Changing a minibinder against bacteriohemerythrin

The target is bacteriohemerythrin from Maridesulfovibrio.

Target sequence: MYRIKWNDKYSTGNVEIDKQHMQLFEIFNEYLAEKKKRSSLKYLILSIDLLGYCQEHFKTEEQLMLSANYPFFEEHKSEHANIYAAVENLVNKVYNGDSIDDVAADEFLFSWVEQHIVKKDCDVIEWINNGRI

Starting binder sequence: QRSSSDLKALTRAIWDLFENGPDFEDLAKILRRALGGDDAKDLEVIALGLAKYVFEKLRRGRRDSKETREVLKLLDEIADKIEEQQ

Here is the predicted structure of the unmutated complex.
């Protein structure tokens, strides 16, 4: 079973952002565990919780970028919107009772989230800490 | 004791509370009364209605995230109750 373990490669160096990323991983791992059990109601609840947490988390990052005048805000926000739409599609599939056995789609979505965290979110914090440029 | 024929009216009332002025304590009171008296089929219909409502509010970006989390916690309690009855 696919599980995502937090380690230092995900750390942005910002305590609040790192805490939110850890929580996002935990929600996704719980979603995968409930998917394996084939519990339709709990599975649906966790998919909606994932969507709501993404919205709150992306809002936090976007507010941070705005307050710091981050120069690549629009590109970063656009990727947030694309990830959110993919999670929204996941919720639609769960609600409609689509195939539970599609592990590859879940792994693709989370690999995309991992890449966003490791590359894009770290760039924001690095710019804030060094870039006042 | 609530009959299953009232579930659509309850779902409508939940929708109206979220749209027009959230007295979340009143909603929680109604749902907890349903948990105490209803069979798993009635609880499942209520839970699916709430889940759909929360999903639509998140899709529109118009929900207070604190209320969303509280409703999701209540949905989790309902799901546990349903599993205990099965």
């Amino acid at each position: 079973m696919y599980r995502i373990k937090w380690n230092d490669k995900y750390s942005t160096g910002n305590v609040e952002i790192d805490k939110q990323h850890m929580q996002l991983f935990e929600i996704f791992n719980e979603y995968l565990a409930e998917k394996k059990k084939r519990s339709s109601l709990k599975y649906l609840i966790l998919s909606i919780d994932l969507l709501g947490y993404c919205q709150e988390h992306f809002k936090t990052e976007e507010q941070l970028m705005l307050s710091a005048n981050y120069p690549f805000f629009e590109e970063h926000k656009s990727e947030h919107a694309n990830i959110y739409a993919a999670v929204e599609n996941l919720v639609n599939k769960v609600y409609n009772g689509d195939s539970i056995d599609d592990v590859a789609a879940d792994e693709f979505l989370f690999s995309w989230v991992e890449q966003h965290i490791v590359k894009k979110d770290c760039d924001v914090i690095e710019w804030i800490n060094n870039g006042r440029i | 004791q609530r009959s299953s024929s009232d579930l659509k009216a309850l779902t409508r009332a939940i929708w109206d509370l979220f749209e027009n002025g959230p007295d979340f304590e009143d909603l929680a009171k109604i749902l907890r009364r349903a948990l105490g008296g209803d069979d798993a089929k009635d609880l499942e219909v209520i839970a699916l209605g709430l889940a759909k409502y929360v999903f639509e509010k998140l899709r529109r970006g118009r929900r207070d995230s604190k209320e969303t989390r509280e409703v999701l916690k209540l949905l989790d309690e309902i799901a546990d109750k349903i599993e205990e009855q099965q």

Every structure here, and every gain, loss or lack of effect, is a computed estimate rather than a measurement.

Mutant 1. The binder's Leu72 changes to Gln. In the starting design, this leucine in helix 4 rests against the target's Ile48 and Asp49. Predicted binding is weaker, so the starting design remains the running best. The mutant cannot be placed on the target with confidence, which leaves no new contacts to inspect. Glutamine is close to leucine in size, but its polar amide is probably a poor partner for the hydrocarbon side chain of target Ile48.

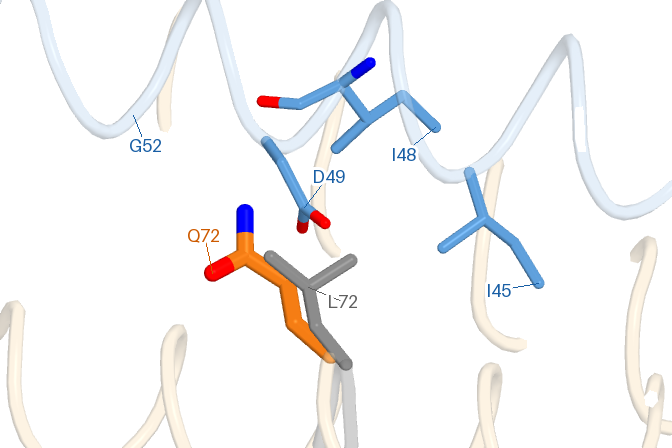
Binder Leu72 to Gln, with the old side chain in gray, the new one in orange, and target Ile45, Ile48, Asp49 and Gly52 in blue. In every panel, a dashed line is a polar contact in that particular model; the text follows the consensus of the predictions, so the two can differ.

Mutant 2. Two changes come together in binder helix 4, Arg69 to Ser and Leu75 to Gln. The arginine forms a salt bridge with target Glu56, and the leucine lies against target Ile45. The pair is expected to hurt and is dropped. No reliable model of the complex emerges. Serine cannot supply the charge for a salt bridge, and glutamine makes a hydrophobic position polar, so either change or both could be responsible.

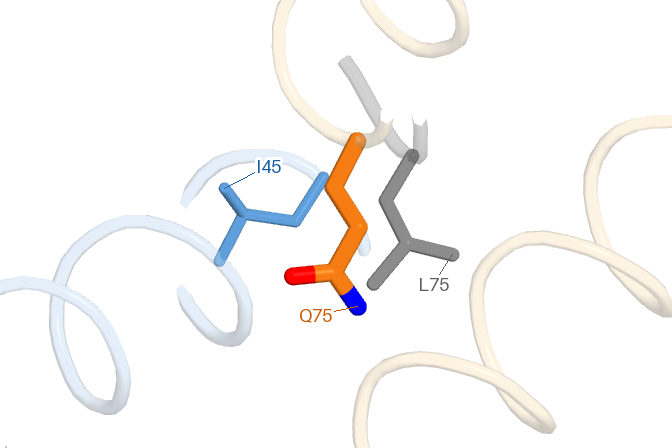
Binder Leu75 to Gln, beside target Ile45.

Mutant 3. Binder Thr68, a helix 4 residue with no consistent contact to the target, changes to Arg. The mutant is superior by the score and becomes the running best. Arg68 lies against target Gly52 and hydrogen bonds to its backbone. Glycine has no side chain to cover that backbone, and arginine's length probably lets it reach a surface that threonine cannot. Elsewhere, binder Leu58 loses a backbone hydrogen bond with target Tyr84, and binder Arg59 draws back from target Glu88.

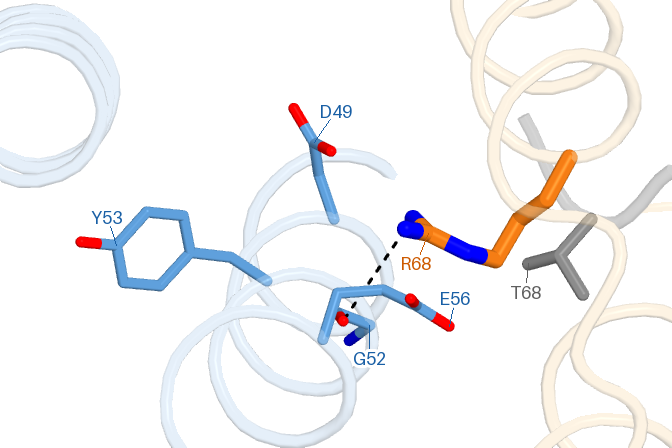
Binder Thr68 to Arg, with target Asp49, Gly52, Tyr53 and Glu56.

Mutant 4. Binder Leu72 changes to Phe. In the running best, the leucine sits against target Ile45, Ile48 and Asp49. Predicted binding is weaker, and leucine stays. The ring keeps Ile48 and Asp49 but loses Ile45, while a hydrogen bond between binder Glu83 and target Ser39 also disappears. Both side chains are hydrophobic, so shape seems to matter too: a broad, flat ring may fit here less well than a compact branch.

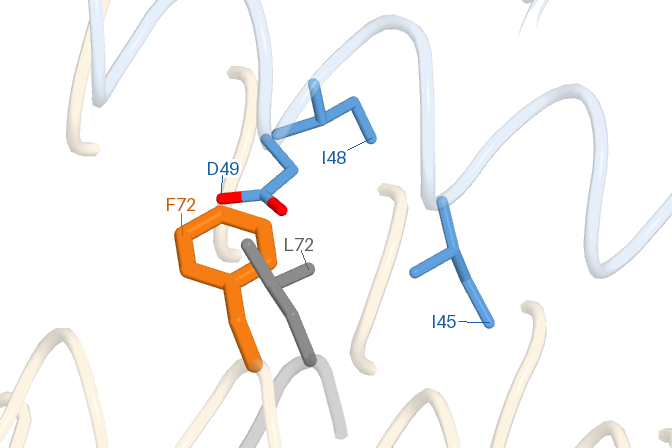
Binder Leu72 to Phe, with target Ile45, Ile48 and Asp49.

Mutant 5. In binder helix 3, Arg59 changes to Gln. The arginine only grazes target Glu88. Predicted binding is about the same, and the running best stands. Gln59 makes a hydrogen bond to that glutamate. A hydrogen bond near solvent often replaces bonds that both partners would otherwise make with water, which may explain why this one brings no clear gain.

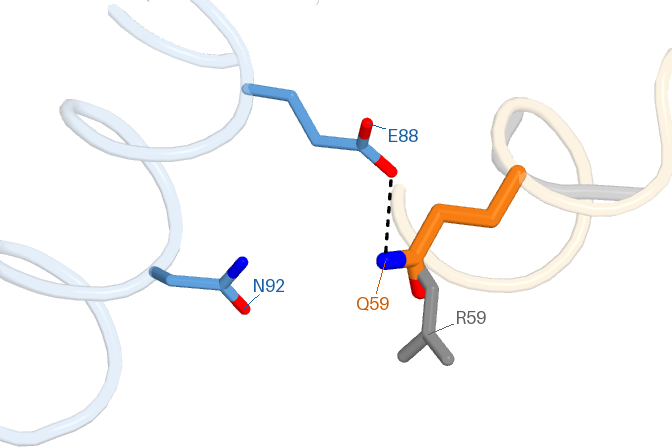
Binder Arg59 to Gln, near target Glu88 and Asn92.

Mutant 6. The binder takes Phe55 to Leu in helix 3 and Asp76 to Arg in helix 4. Phe55 touches target Ile48, Leu51, Val91, Asn92 and Tyr95, while Asp76 forms a salt bridge with target Lys42. The pair is level with the running best by the score, and neither change is kept. Leu55 retains target Ile48, Val91 and Tyr95. Arg76 forms salt bridges with target Glu30 and Asp49 and lies along Ile45 and Leu46, but binder Ala47 and Ala51 lose target Leu41 and Leu44, respectively. Gains and losses may cancel, or each change may matter little.

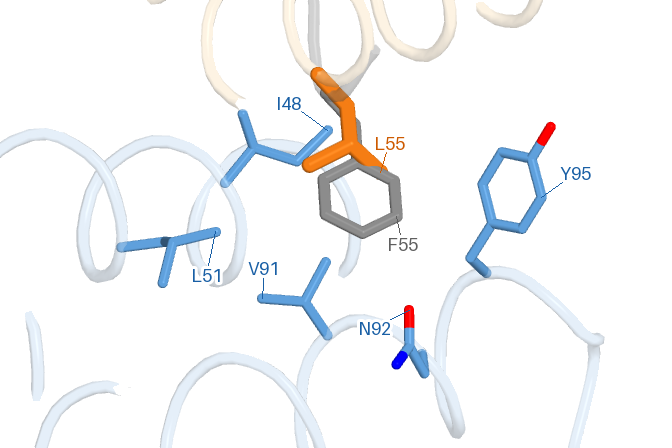
Binder Phe55 to Leu, among target Ile48, Leu51, Val91, Asn92 and Tyr95.

Mutant 7. Binder Leu72, which contacts target Ile45, Ile48 and Asp49, changes to Ala. Predicted binding is far weaker, and the change is discarded. The modelled complex is too uncertain to read, but alanine's methyl group is probably too short to reach the target's isoleucines. Taken with the Gln and Phe mutants, this suggests that the position needs a nonpolar side chain of about leucine's size and shape.

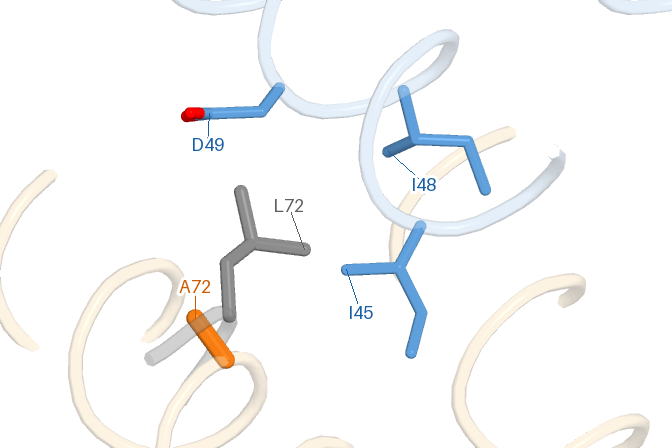
Binder Leu72 to Ala, with target Ile45, Ile48 and Asp49.

Mutant 8. Binder Phe55 changes to Met. The ring lies among target Ile48, Leu51, Val91, Asn92 and Tyr95. The change is expected to make little difference, so phenylalanine remains. Methionine keeps the contacts with Ile48, Val91 and Tyr95. A flexible hydrophobic chain apparently covers enough of this patch to stand in for an aromatic ring.

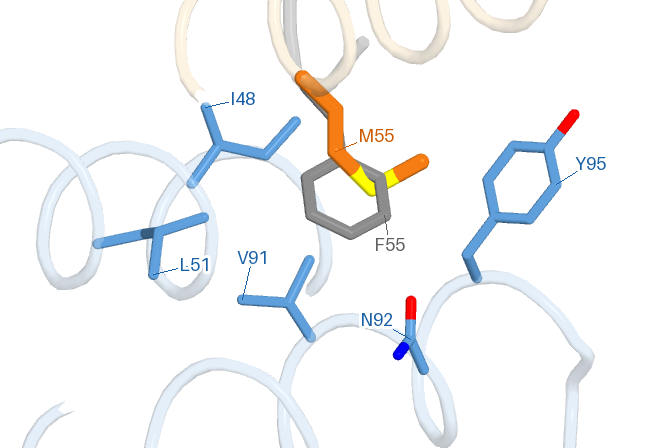
Binder Phe55 to Met, among target Ile48, Leu51, Val91, Asn92 and Tyr95.

Mutant 9. Binder helix 3 receives Lys52 to Asp and Val54 to Ala. The lysine leans on target Tyr95, and the valine just brushes target Ile48. This mutant is far inferior by the score and is set aside. It yields no trustworthy arrangement of the two proteins. Aspartate is short, negatively charged and unfavorable in the middle of a helix, while alanine removes bulk that could support the binder's own packing. The effects of the two cannot be separated.

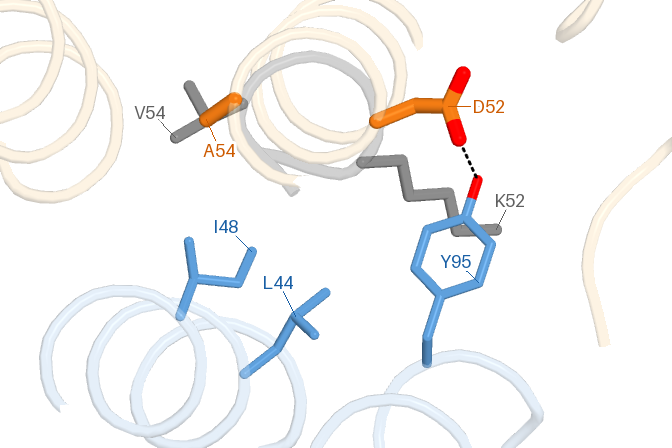
Binder Lys52 to Asp and Val54 to Ala, with target Leu44, Ile48 and Tyr95.

Mutant 10. Binder Asp76, the helix 4 salt bridge partner of target Lys42, changes to Leu. Predicted binding is stronger, and the change joins Arg68 in the running best. Leu76 nestles against target Lys42, Ile45 and Leu46, while binder Glu83 picks up a salt bridge to Lys42. The likely benefit is that more hydrophobic surface is covered while the lysine still has an acidic partner. This apparently outweighs the costs: binder Ala51 loses target Leu44, binder Ser65 loses target Glu56, and binder Asp64 comes close to that similarly charged glutamate.

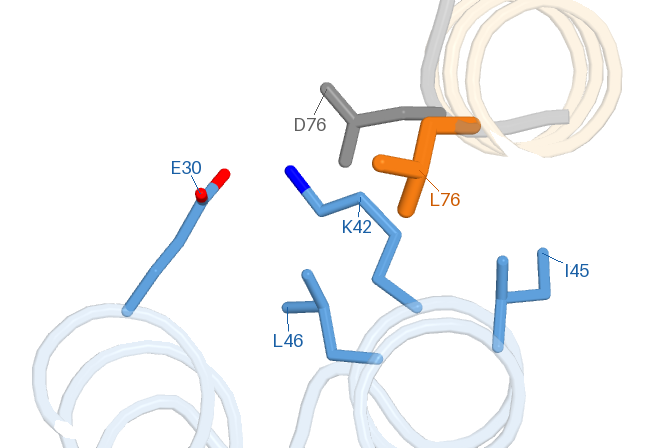
Binder Asp76 to Leu, with target Glu30, Lys42, Ile45 and Leu46.

Mutant 11. The changes are Leu48 to Arg and Leu58 to Ile, both in binder helix 3. Leu48 makes only glancing contact with target Leu41 and Leu44, and Leu58 rests on target Gly52. Together they are expected to help, and both are carried forward. Arg48 hydrogen bonds to target Ser40 and lies against Leu41. Ile58 contacts target Ile48, Leu51 and Gly52, with a backbone hydrogen bond to Gln55. Binder Ser65 also regains target Glu56, now with a hydrogen bond, and binder Asp64 no longer crowds that glutamate. Either the added polar contacts or the fuller packing could explain the gain, so neither change gets sole credit.

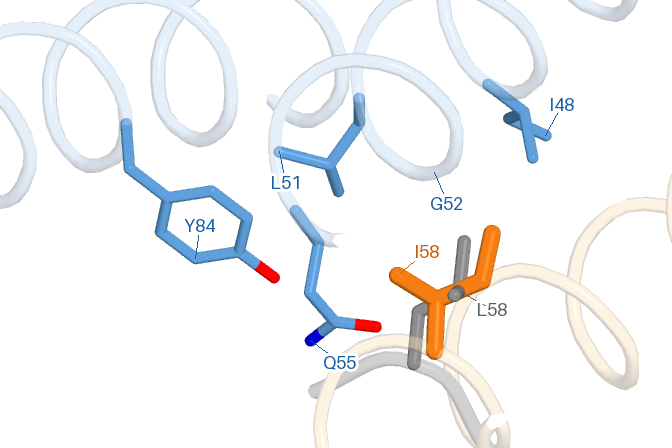
Binder Leu58 to Ile, with target Ile48, Leu51, Gly52, Gln55 and Tyr84.

Mutant 12. Binder Gly61, in the loop between helices 3 and 4, changes to Gln. The glycine makes marginal contact with target Gln55. The mutant is inferior by the score, so glycine stays. Gln61 touches that residue just as lightly, and binder Arg69 loses contact with target Gln23. These contacts explain little. Glycine can adopt backbone angles that strain other residues, and the loop may depend on that freedom.

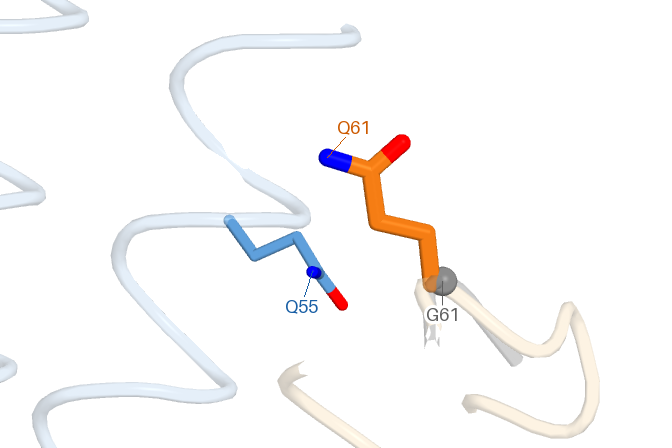
Binder Gly61 to Gln, near target Gln55.

Mutant 13. The binder takes Arg63 to Val in the loop and Arg68 to Ala in helix 4. Arg63 lies against target Lys59, putting positive charges close together. Arg68 contacts target Gly52, hydrogen bonds to its backbone and forms a salt bridge with target Glu56. Predicted binding is essentially unchanged, and both arginines remain in the running best. Neither new side chain holds a contact with the target, and binder Arg69 again loses target Gln23. Since Arg68 was favored over threonine, relief of repulsion at position 63 may offset its loss, although the pair cannot establish this.

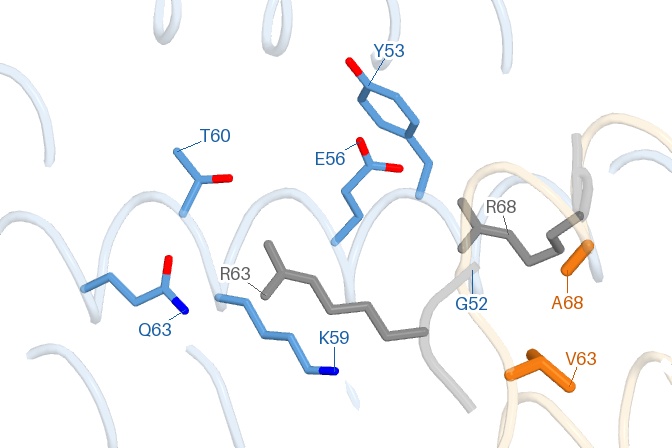
Binder Arg68 to Ala and Arg63 to Val, with target residues including Gly52, Glu56 and Lys59.

Mutant 14. Binder Lys52, which rests on target Tyr95 from helix 3, changes to Gly. The change is expected neither to help nor to hurt, and it is not kept. Glycine scarcely reaches the tyrosine, so the lysine's contact seems dispensable. The large drop in mutant 9 therefore more likely comes from introducing aspartate, from shortening binder Val54, or from the combination.

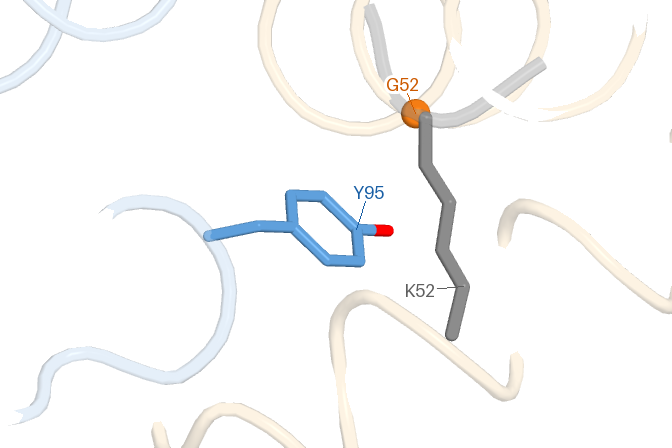
Binder Lys52 to Gly, beside target Tyr95.

Mutant 15. Binder Phe55 changes to Leu, this time alone. In the running best, the ring touches target Ile48, Leu51, Glu88, Val91 and Asn92. The two designs are comparable by the score, and phenylalanine stays. Leucine keeps Ile48 and Val91. Binder Arg59 gains a hydrogen bond to target Asn92, while binder Ser65 loses its bond to target Glu56. As with methionine, covering target Ile48 and Val91 may be most of what this position contributes.

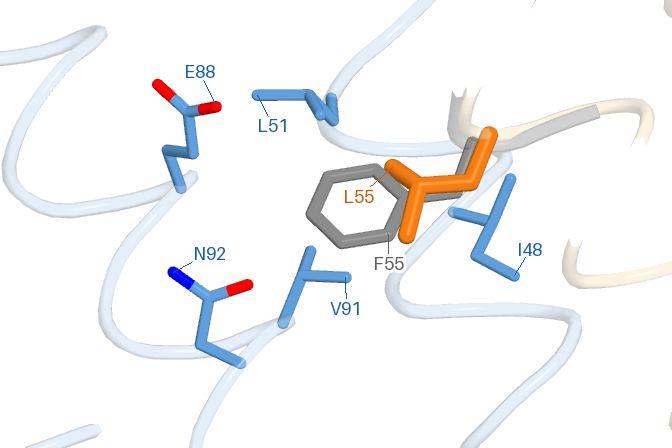
Binder Phe55 to Leu, among target Ile48, Leu51, Glu88, Val91 and Asn92.

Mutant 16. Near the end of binder helix 4, Gln85 changes to Leu. The glutamine has no lasting contact with the target. Predicted binding is stronger, making this the running best. Leu85 has no lasting contact either, and binder Arg69 and Glu83 lose their interactions with target Gln23 and Ser39, respectively. The contacts do not explain the gain, though an effect on the binder's own helix is possible.

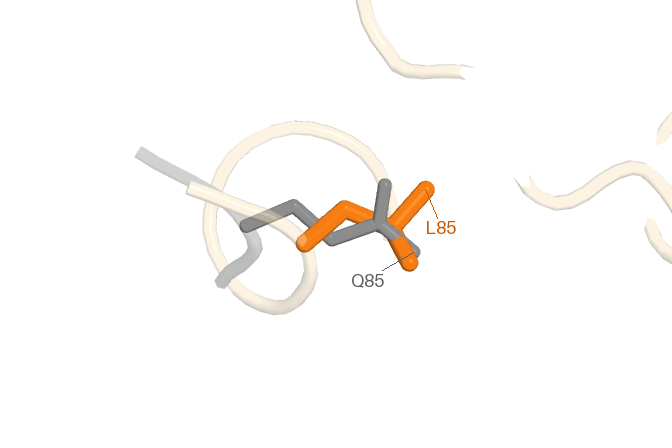
Binder Gln85 to Leu, with no target residue near enough to draw.

Mutant 17. Binder Phe55, still against target Ile48, Leu51, Glu88, Val91 and Asn92, changes to Trp. Predicted binding holds about steady, and the change is not adopted. The larger ring trades target Leu51 for Tyr95 and hydrogen bonds to Glu88. Binder Val54 and Arg69 gain contacts with target Ile48 and Gln23, respectively, while binder Arg63 no longer rests on target Lys59. This patch seems to accept hydrophobic side chains of several sizes without rewarding extra bulk.

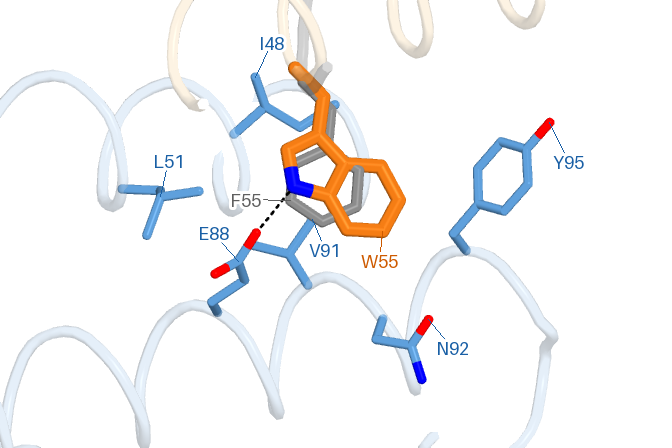
Binder Phe55 to Trp, among target Ile48, Leu51, Glu88, Val91, Asn92 and Tyr95.

Mutant 18. Binder Leu7, a helix 1 residue that makes no regular contact with the target, changes to Phe. The effect is neutral by the score, and leucine is retained. Phenylalanine does not engage the target either, and the binder presumably accommodates the ring without disturbing its binding face.

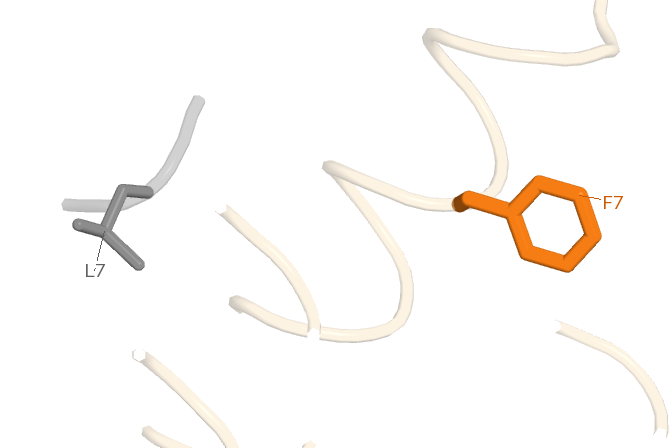
Binder Leu7 to Phe, with the old binder laid onto the new pose and no target residue near enough to draw.

The best design overall is mutant 16, which carries Leu48 to Arg, Leu58 to Ile, Thr68 to Arg, Asp76 to Leu and Gln85 to Leu. Its predicted binding is far stronger than that of the starting design, and its interface is modelled with confidence.

Final binder sequence: QRSSSDLKALTRAIWDLFENGPDFEDLAKILRRALGGDDAKDLEVIARGLAKYVFEKIRRGRRDSKERREVLKLLLEIADKIEELQ

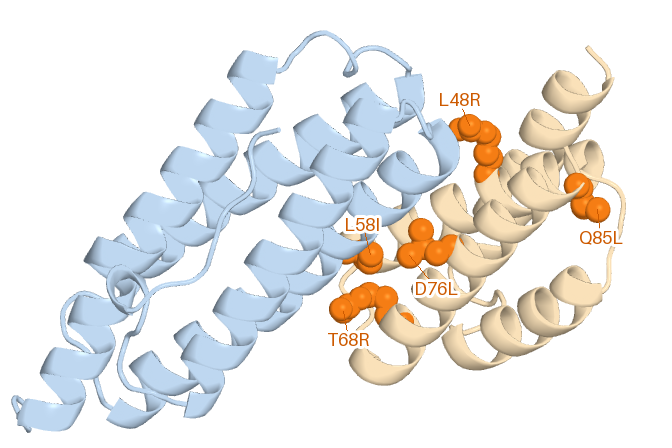
The whole final complex, with the target in pale blue, the binder in pale orange and the side chains that differ from the start as orange spheres.

The predictions favor a binder whose helices 3 and 4 cover the target's hydrophobic stretch of Leu41, Ile45, Leu46, Ile48 and Leu51. The clearest preference is for leucine at binder position 72. Leucine also outperforms aspartate at 76, with binder Leu75 and Ala79 extending the nonpolar face. Binder position 55 is more forgiving, as Phe, Leu, Met and Trp all reach target Ile48 and Val91 and fare alike.

Around this center, the favored design pairs binder Asp80 and Glu83 with target Lys42, and binder Arg69 with target Asp49. Binder Arg68 reaches target Gly52 and Glu56, though it can be removed together with Arg63 at little predicted cost. Binder Arg48 and Ile58 are supported as a pair, and Leu85 is favored for reasons the interface does not reveal.

The predictions argue against a polar, small or aromatic residue at binder position 72, and against glutamine in place of the loop's Gly61. They also disfavor the binder combinations of Ser69 with Gln75 and, especially, Asp52 with Ala54.